Reshaping a nanobody's contacts with a bacterial acyltransferase

The starting design is a nanobody that sits across a helix of its target, an acyltransferase from Gammaproteobacteria, and reaches the neighboring strands and loops. Every verdict on binding here comes from a prediction, and the structures too are computed, not measured.

Target sequence: MTDNSNQADTNQIIAFDGKHEAAAAALALVETAHREICFLGSEMDMVLLDHPSVIDCLKQLCINSRRTQIRILVDETQSSIINSHRLLPLIAKLTSSISVNILSEKQQRPKNIVMLVDHSGYLRCLNNQRYQGQANLHDPLTVRELKQQFEECWNHSTADVATRRLNL

Starting nanobody: QVQLVESGGGLVQAGGSLRLSCAASRSDVRIYFMGWYRQAPGKQRELVADILIDGSTNYADSVKGRFTIARDNAKNTAYLQMNSLKPEDTAVYYCNAFARFGRLALLWGQGTQVTVSS

The two are predicted to dock like this:
């Protein structure tokens, strides 16, 4: 009787504050993915995306299904290349599953970091510099709204050639 | 429901050692993060140390070199080894955890008193 909490994820906002809490929330979110992950930020984030456990999850997701679509939408990728971001080898090798696009300078968007999984969960920073924000593993309505905003930005973006041509 | 149970607090002389434990009440939950915070009377709660599921650690400057955090993922338990204790370390110590058990939740323990006498 004490383990009846083993049901499907429920709609509950959890706040995070700081790099380690944010990294934990990102890993929890990514682990729920079955098909699709969307990331929006200024760069490929080193706290949320460069964590070895997150990289392993992304790799396994792509191996498990050819339908997997990971879309990364950022202002630039040069900092990630300089810092040897752990996603770079996967991006270069798994071009059918992982796409990186550069935001249009004209596109109006929230400046907050956003991560979306399937049609179910999200993570968003309310303060990017502090890694303060919220995650919810099951909020389809909020995910739909954020996804519409992501799609608008994605449709006005351009593919990043630099990350696809790296030989790593 | 999942609870965090702290133990290991008490009274110790300056220069002494204590080991705090924080265990989740169930083993069938996944814990992504465990941390220790402390709060002295009249002060705000502050981070002491934390540890991610992969073993990555973080320490407050005031405890580096004296405190060590570790976790046993099979038991869903974190340990805080506190060496070279100072009167300034006197506080109520709280553990917290990001846990998943059908939902993601930030759990807090009830706290355990650590008193360091001079």
């Amino acid at each position: 009787m004490t383990d009846n909490s083993n049901q499907a994820d429920t709609n509950q906002i959890i706040a995070f504050d700081g790099k380690h809490e944010a990294a934990a929330a990102a890993l929890a979110l990514v682990e729920t993915a079955h098909r699709e992950i969307c990331f929006l930020g200024s760069e490929m984030d080193m706290v949320l995306l460069d964590h070895p456990s997150v990289i392993d999850c992304l790799k396994q997701l792509c191996i498990n299904s050819r339908r997997t679509q990971i879309r990364i939408l950022v202002d630039e990728t040069q900092s990630s290349i300089i810092n040897s971001h752990r996603l770079l080898p996967l991006i270069a090798k798994l071009t059918s599953s992982i796409s990186v696009n550069i935001l249009s300078e004209k596109q109006q968007r929230p400046k907050n970091i956003v991560m979306l999984v399937d049609h179910s969960g999200y993570l968003r920073c309310l303060n990017n510099q502090r890694y303060q924000g919220q995650a919810n593993l099951h909020d389809p309505l909020t995910v739909r709204e954020l996804k519409q905003q992501f799609e608008e930005c994605w449709n006005h973006s351009t593919a990043d050639v630099a990350t696809r041509r790296l030989n790593l | 429901q999942v609870q965090l149970v702290e133990s290991g607090g008490g009274l110790v002389q300056a220069g002494g050692s204590l080991r705090l434990s924080c265990a989740a009440s169930r083993s069938d939950v996944r814990i992504y993060f465990m941390g220790w915070y402390r709060q002295a009377p009249g002060k705000q709660r502050e981070l002491v140390a934390d540890i991610l599921i992969d073993g990555s650690t973080n320490y407050a400057d005031s405890v580096k070199g004296r405190f060590t955090i570790a976790r046993d993922n099979a038991k869903n338990t974190a340990y805080l080894q506190m060496n070279s204790l100072k009167p300034e370390d006197t506080a109520v110590y709280y553990c917290n955890a990001f846990a998943r058990f059908g939902r993601l939740a930030l759990l807090w323990g009830q706290g355990t008193q650590v008193t360091v006498s001079s």

Numbering is sequential along each chain, not by an antibody scheme. The binder's CDR1 loop lies along the helix from target His20 to Glu31, CDR2 meets target His20 and His51, and CDR3 covers target Ile14 and the loop preceding it.

What happens with valine in place of both Tyr32 in CDR1 and Phe98 in CDR3? The variant is predicted to bind far worse than the start. Tyr32 rests against target Ala24, Leu27, Ala28 and Glu31 and hydrogen-bonds to that glutamate, while Phe98 covers target Ile14, Phe16 and Glu21. Without both rings, the binder cannot be reliably placed, and either change could be responsible.

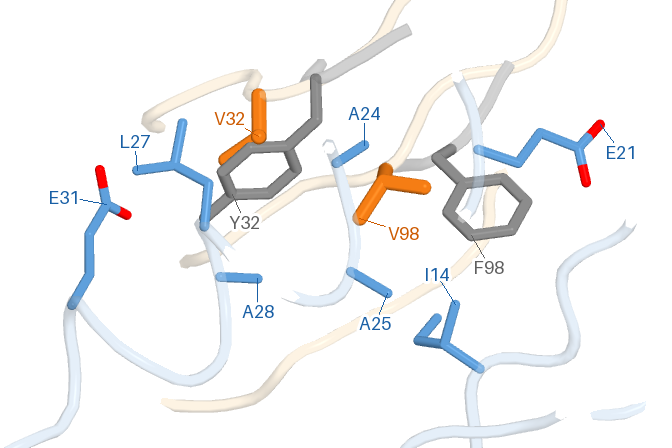
Valines replace binder Tyr32 and Phe98 near target Ile14, Glu21 and Glu31, with old side chains gray, new ones orange and target residues blue. Dashes in these pictures mark polar contacts in a single prediction; the text counts only contacts that most of the models share.

What about proline in place of Phe98 alone? Predicted binding is far worse, with no dependable binding position. Proline removes the aromatic surface facing target Ile14 and restricts the backbone, which may distort CDR3.

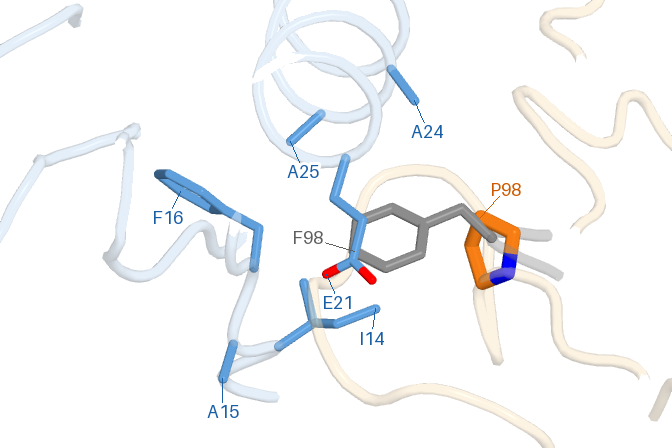
Proline replaces binder Phe98 near target Ile14, Phe16 and Glu21, overlaid on the earlier pose.

How does CDR2 respond to glutamate in place of Asp54 and aspartate in place of Ser56? This variant is predicted to bind better and becomes the best design so far, carrying both changes forward. Asp54 hydrogen-bonds to target His51, whereas the longer Glu54 lies against His51 and Ser53 and bonds to Ser53. Binder position 56 still brushes target His20 and now also His51. Extra reach may help, though neither change is tested alone.

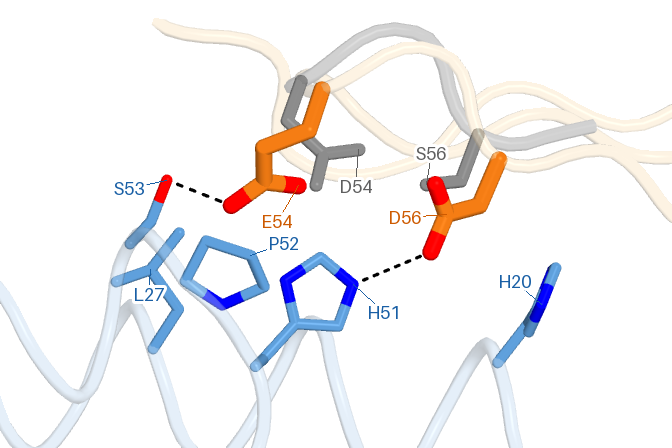
Glutamate and aspartate replace binder Asp54 and Ser56 near target His20, His51 and Ser53.

What follows from serine in place of Glu54 and leucine in place of Thr57? The pair is predicted to bind far worse than the best design so far. The short serine hydrogen-bonds to target His51 but gives up Ser53, while either residue at binder position 57 only grazes target His20. Lost reach is a plausible cause, but the leucine may contribute.

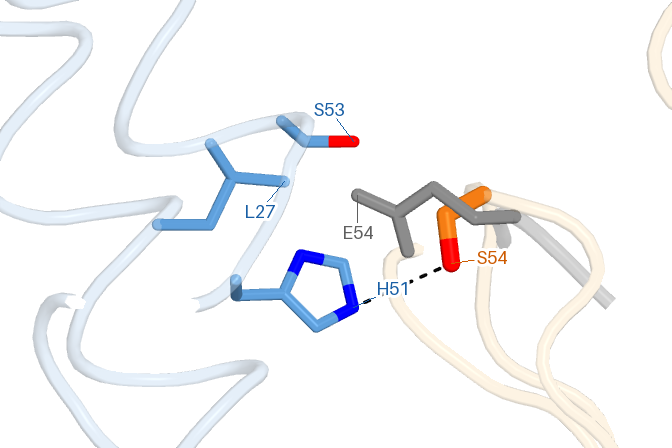
Serine replaces binder Glu54 near target His51 and Ser53.

How about valine in place of Phe33 in CDR1, with tyrosine in place of Phe98? Binding is predicted to be worse. Tyr98 adds contacts with target Ala24 and Ala25 and a hydrogen bond to the Ala15 backbone. However, Val33 loses the ring's close fit against target His20 and Glu21, and the binder's framework Tyr37 loses its bond to Glu21. The losses apparently outweigh the gains.

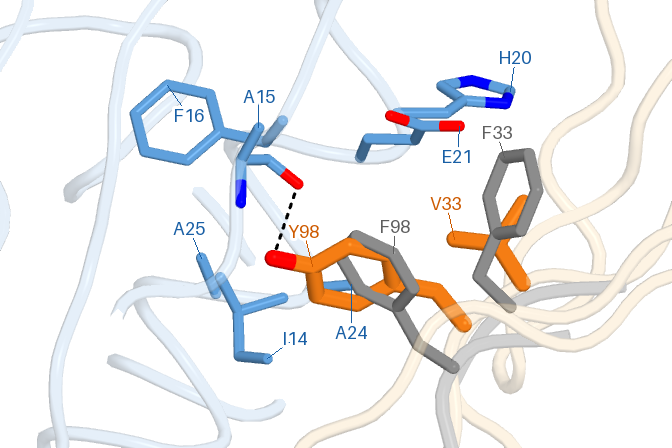
Valine and tyrosine replace binder Phe33 and Phe98 near target Ala15, His20 and Glu21.

What does valine in place of Tyr32 do alongside tyrosine in place of Arg100 in CDR3? The variant is predicted to bind far worse, and its placement is uncertain. It lacks both the ring on the helix and the positive charge that pairs with target Asp9, so their effects cannot be separated.

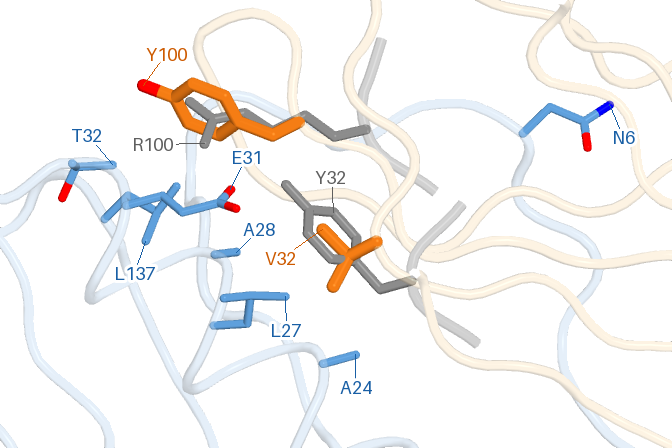
Valine and tyrosine replace binder Tyr32 and Arg100 near target Leu27, Glu31 and Leu137.

And arginine in place of Leu104 in CDR3? It is predicted to bind worse. Leucine fills a nonpolar patch formed by target Ile14, Ala28 and Leu137, which probably suits a charged group poorly; arginine merely skims target Gln12. The binder shifts, picking up target Met1 but losing its salt bridge to Asp9.

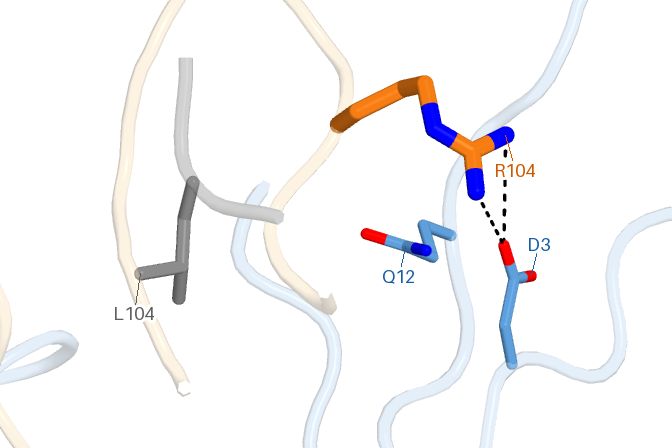
Arginine replaces binder Leu104 near target Asp3 and Gln12, with the old binder overlaid on the new pose.

Next door, what comes of lysine in place of Arg103? Predicted binding is about the same, and the change is not kept. In the best design so far, the arginine only brushes target Ser5, Asp9, Thr10 and Gln12, and lysine lightly meets Gln12, so little seems to be at stake.

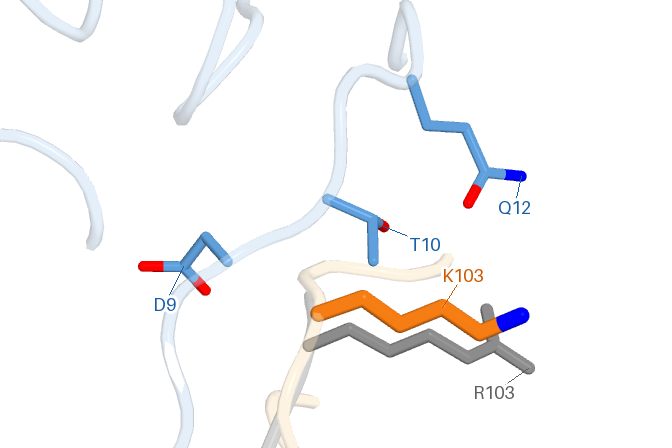
Lysine replaces binder Arg103 near target Asp9, Thr10 and Gln12.

What if CDR2 takes serine in place of Asp50 and tyrosine in place of Asp56? The variant is predicted to bind about as well and is not carried forward. Serine preserves the contact and hydrogen bond with target His20, suggesting that no charge is needed there. Tyrosine trades light contacts with target His20 and His51 for a closer one with Pro52.

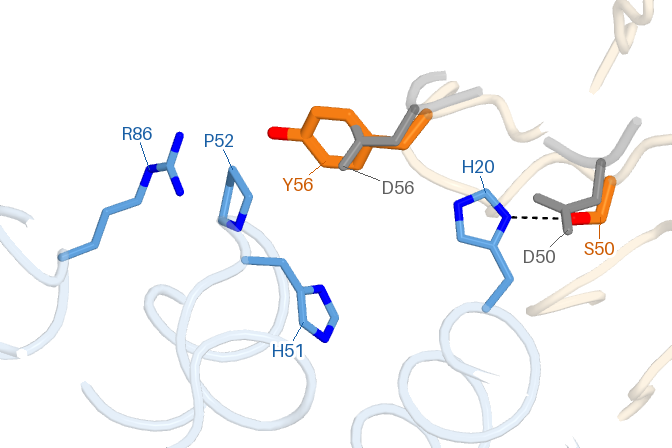
Serine and tyrosine replace binder Asp50 and Asp56 near target His20, His51 and Pro52.

How does glycine in place of Tyr32 fare? It is predicted to bind far worse, with no trustworthy arrangement on the target. This single change isolates the tyrosine. Its broad contact with the helix and its bond to target Glu31 probably anchor CDR1, though glycine may also loosen the loop.

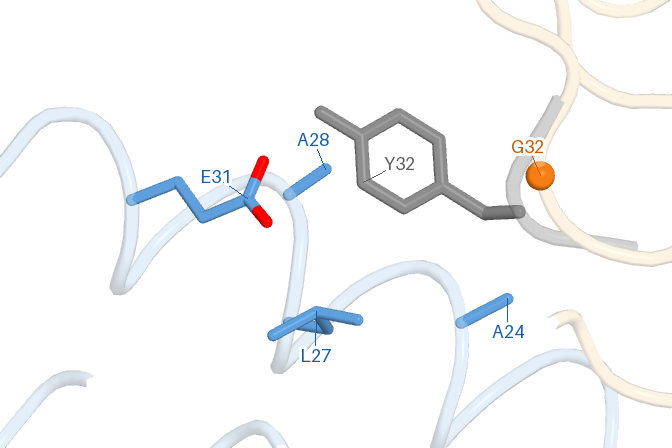
Glycine replaces binder Tyr32 near target Ala24, Leu27, Ala28 and Glu31, overlaid on the earlier pose.

What is the effect of alanine in place of Arg103? Predicted binding is essentially unchanged, and arginine stays. Alanine settles against target Asn11, replacing several glancing contacts. Binder Arg100 loses its salt bridge to target Asp9, which suggests that this pairing is dispensable or compensated.

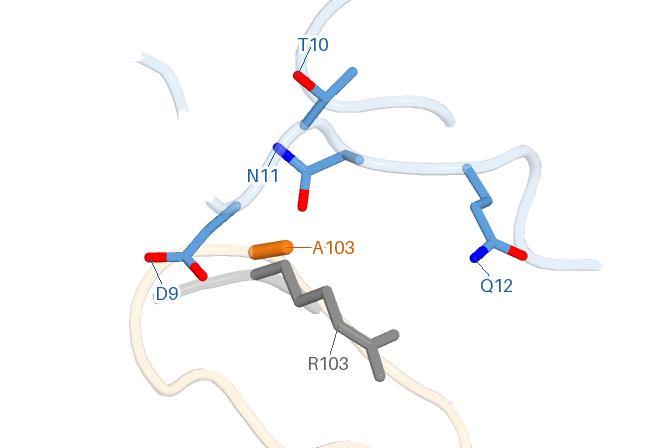
Alanine replaces binder Arg103 near target Asn11 and Gln12.

What about tyrosine in place of Asn58 in CDR2? The prediction is far worse binding. Both side chains only graze target His20, so local contacts do not explain it. Elsewhere, binder Tyr37 loses its bond to target Glu21, and binder Phe98 exchanges target Phe16 and Glu21 for Ala24 and Ala25. The bulky ring may disturb the fit indirectly.

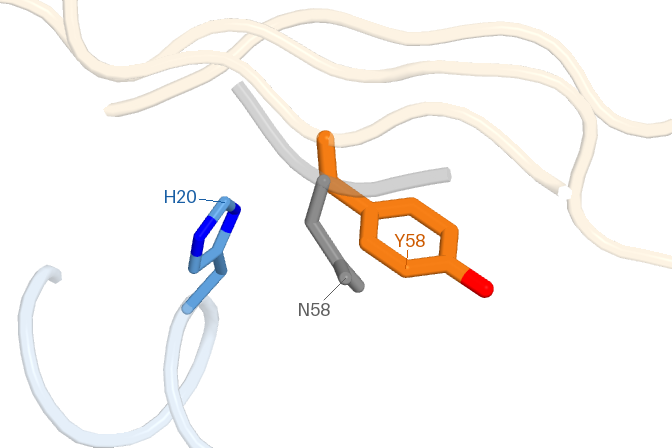
Tyrosine replaces binder Asn58 near target His20.

Where do aspartate in place of Glu54 and proline in place of Arg100 lead? This variant is predicted to bind far worse. Aspartate hydrogen-bonds to target His51 and Ser53 but lacks glutamate's snug fit. Proline loses the salt bridge to target Asp9 and makes no lasting contact, and the binder shifts. Either shorter reach or a constrained CDR3 could be the cause.

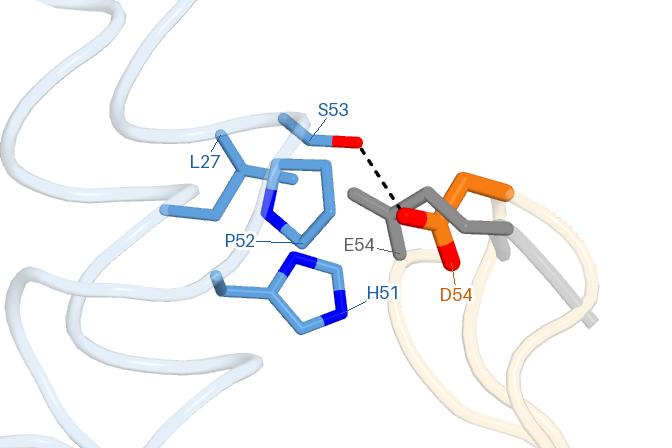
Aspartate replaces binder Glu54 near target His51 and Ser53.

What results from aspartate in place of Phe33 and glutamate in place of Asp56? Predicted binding is far worse, and the binder finds no reliable position. Asp56 has only slight target contact, while Phe33 leans on target His20 and Glu21. Replacing that ring with a negative charge beside Glu21 is the likelier problem, though it is not isolated.

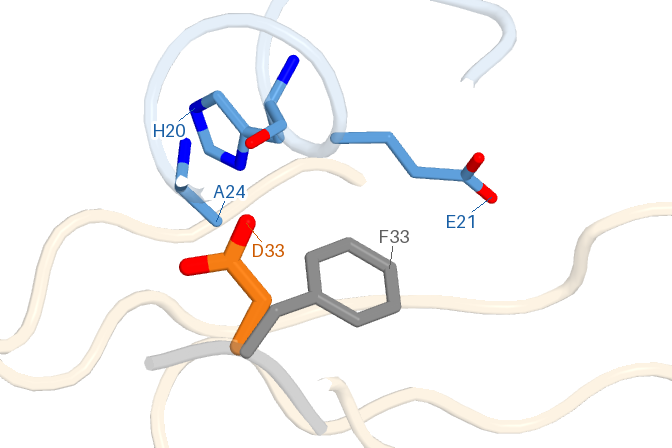
Aspartate replaces binder Phe33 near target His20 and Glu21, overlaid on the earlier pose.

How does serine in place of Asp28 in CDR1 combine with alanine in place of Arg103? The variant is predicted to bind much the same, and neither change is kept. Binder position 28 has no lasting contact either way, and position 103 still only skims the target loop. The binder shifts, losing the salt bridge to target Asp9, while its Leu107 and Trp108 reach target Asn6, perhaps compensating.

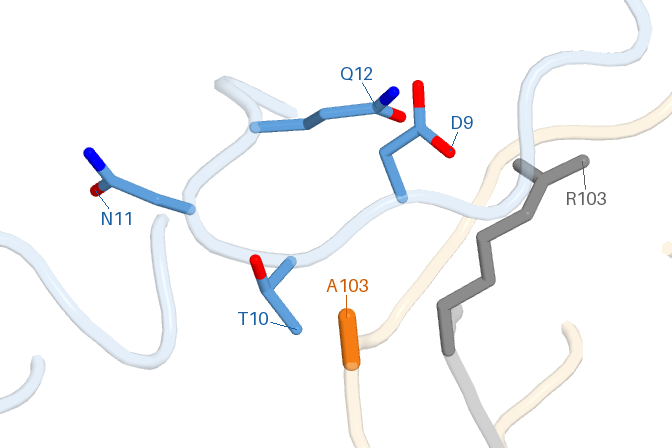
Alanine replaces binder Arg103 beside target Asp9, Thr10 and Asn11.

What does isoleucine in place of Phe98 do? It is predicted to bind better, and the change is kept. Isoleucine retains target Ile14 and Glu21 but gives up Phe16. Binder Arg103 now rests against target Gln12, while binder Arg30 fits less closely against target Glu31. A compact nonpolar side chain may let CDR3 settle more comfortably, although the contacts alone do not establish why.

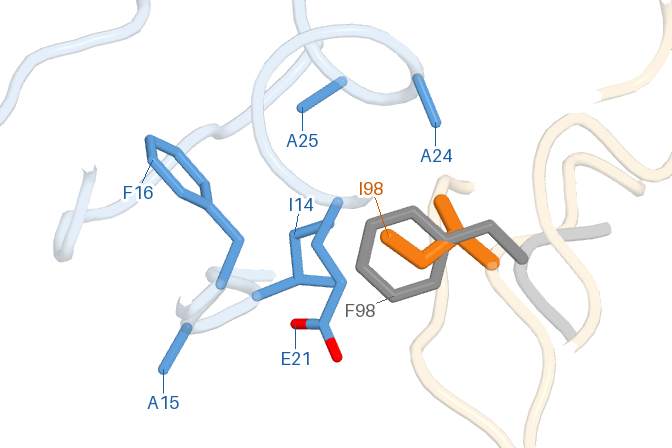
Isoleucine replaces binder Phe98 near target Ile14, Phe16 and Glu21.

The best design overall carries Glu54, Asp56 and Ile98. It is predicted to bind far better than the start, with a confidently modelled interface.

Final nanobody: QVQLVESGGGLVQAGGSLRLSCAASRSDVRIYFMGWYRQAPGKQRELVADILIEGDTNYADSVKGRFTIARDNAKNTAYLQMNSLKPEDTAVYYCNAIARFGRLALLWGQGTQVTVSS

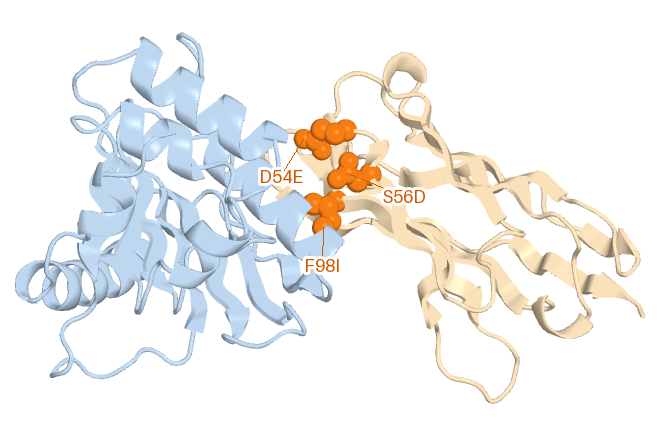
The final complex shows the target in pale blue and the binder in pale orange, with Glu54, Asp56 and Ile98 as orange spheres.

Against this target, the predictions favor aromatic binder residues along the helix, most clearly Tyr32 and probably Phe33, with nonpolar Ile98 and Leu104 around target Ile14. They also favor polar partners: Tyr37 for target Glu21, a small hydrogen-bonding residue at position 50 for target His20, and Glu54 with Asp56 for target His51 and Ser53. Binder position 103 tolerates lysine or alanine. The predictions argue against stripping the CDR1 rings, putting arginine at 104 or tyrosine at 58, and introducing proline at 98; paired changes also caution against proline at 100 and a shorter side chain at 54.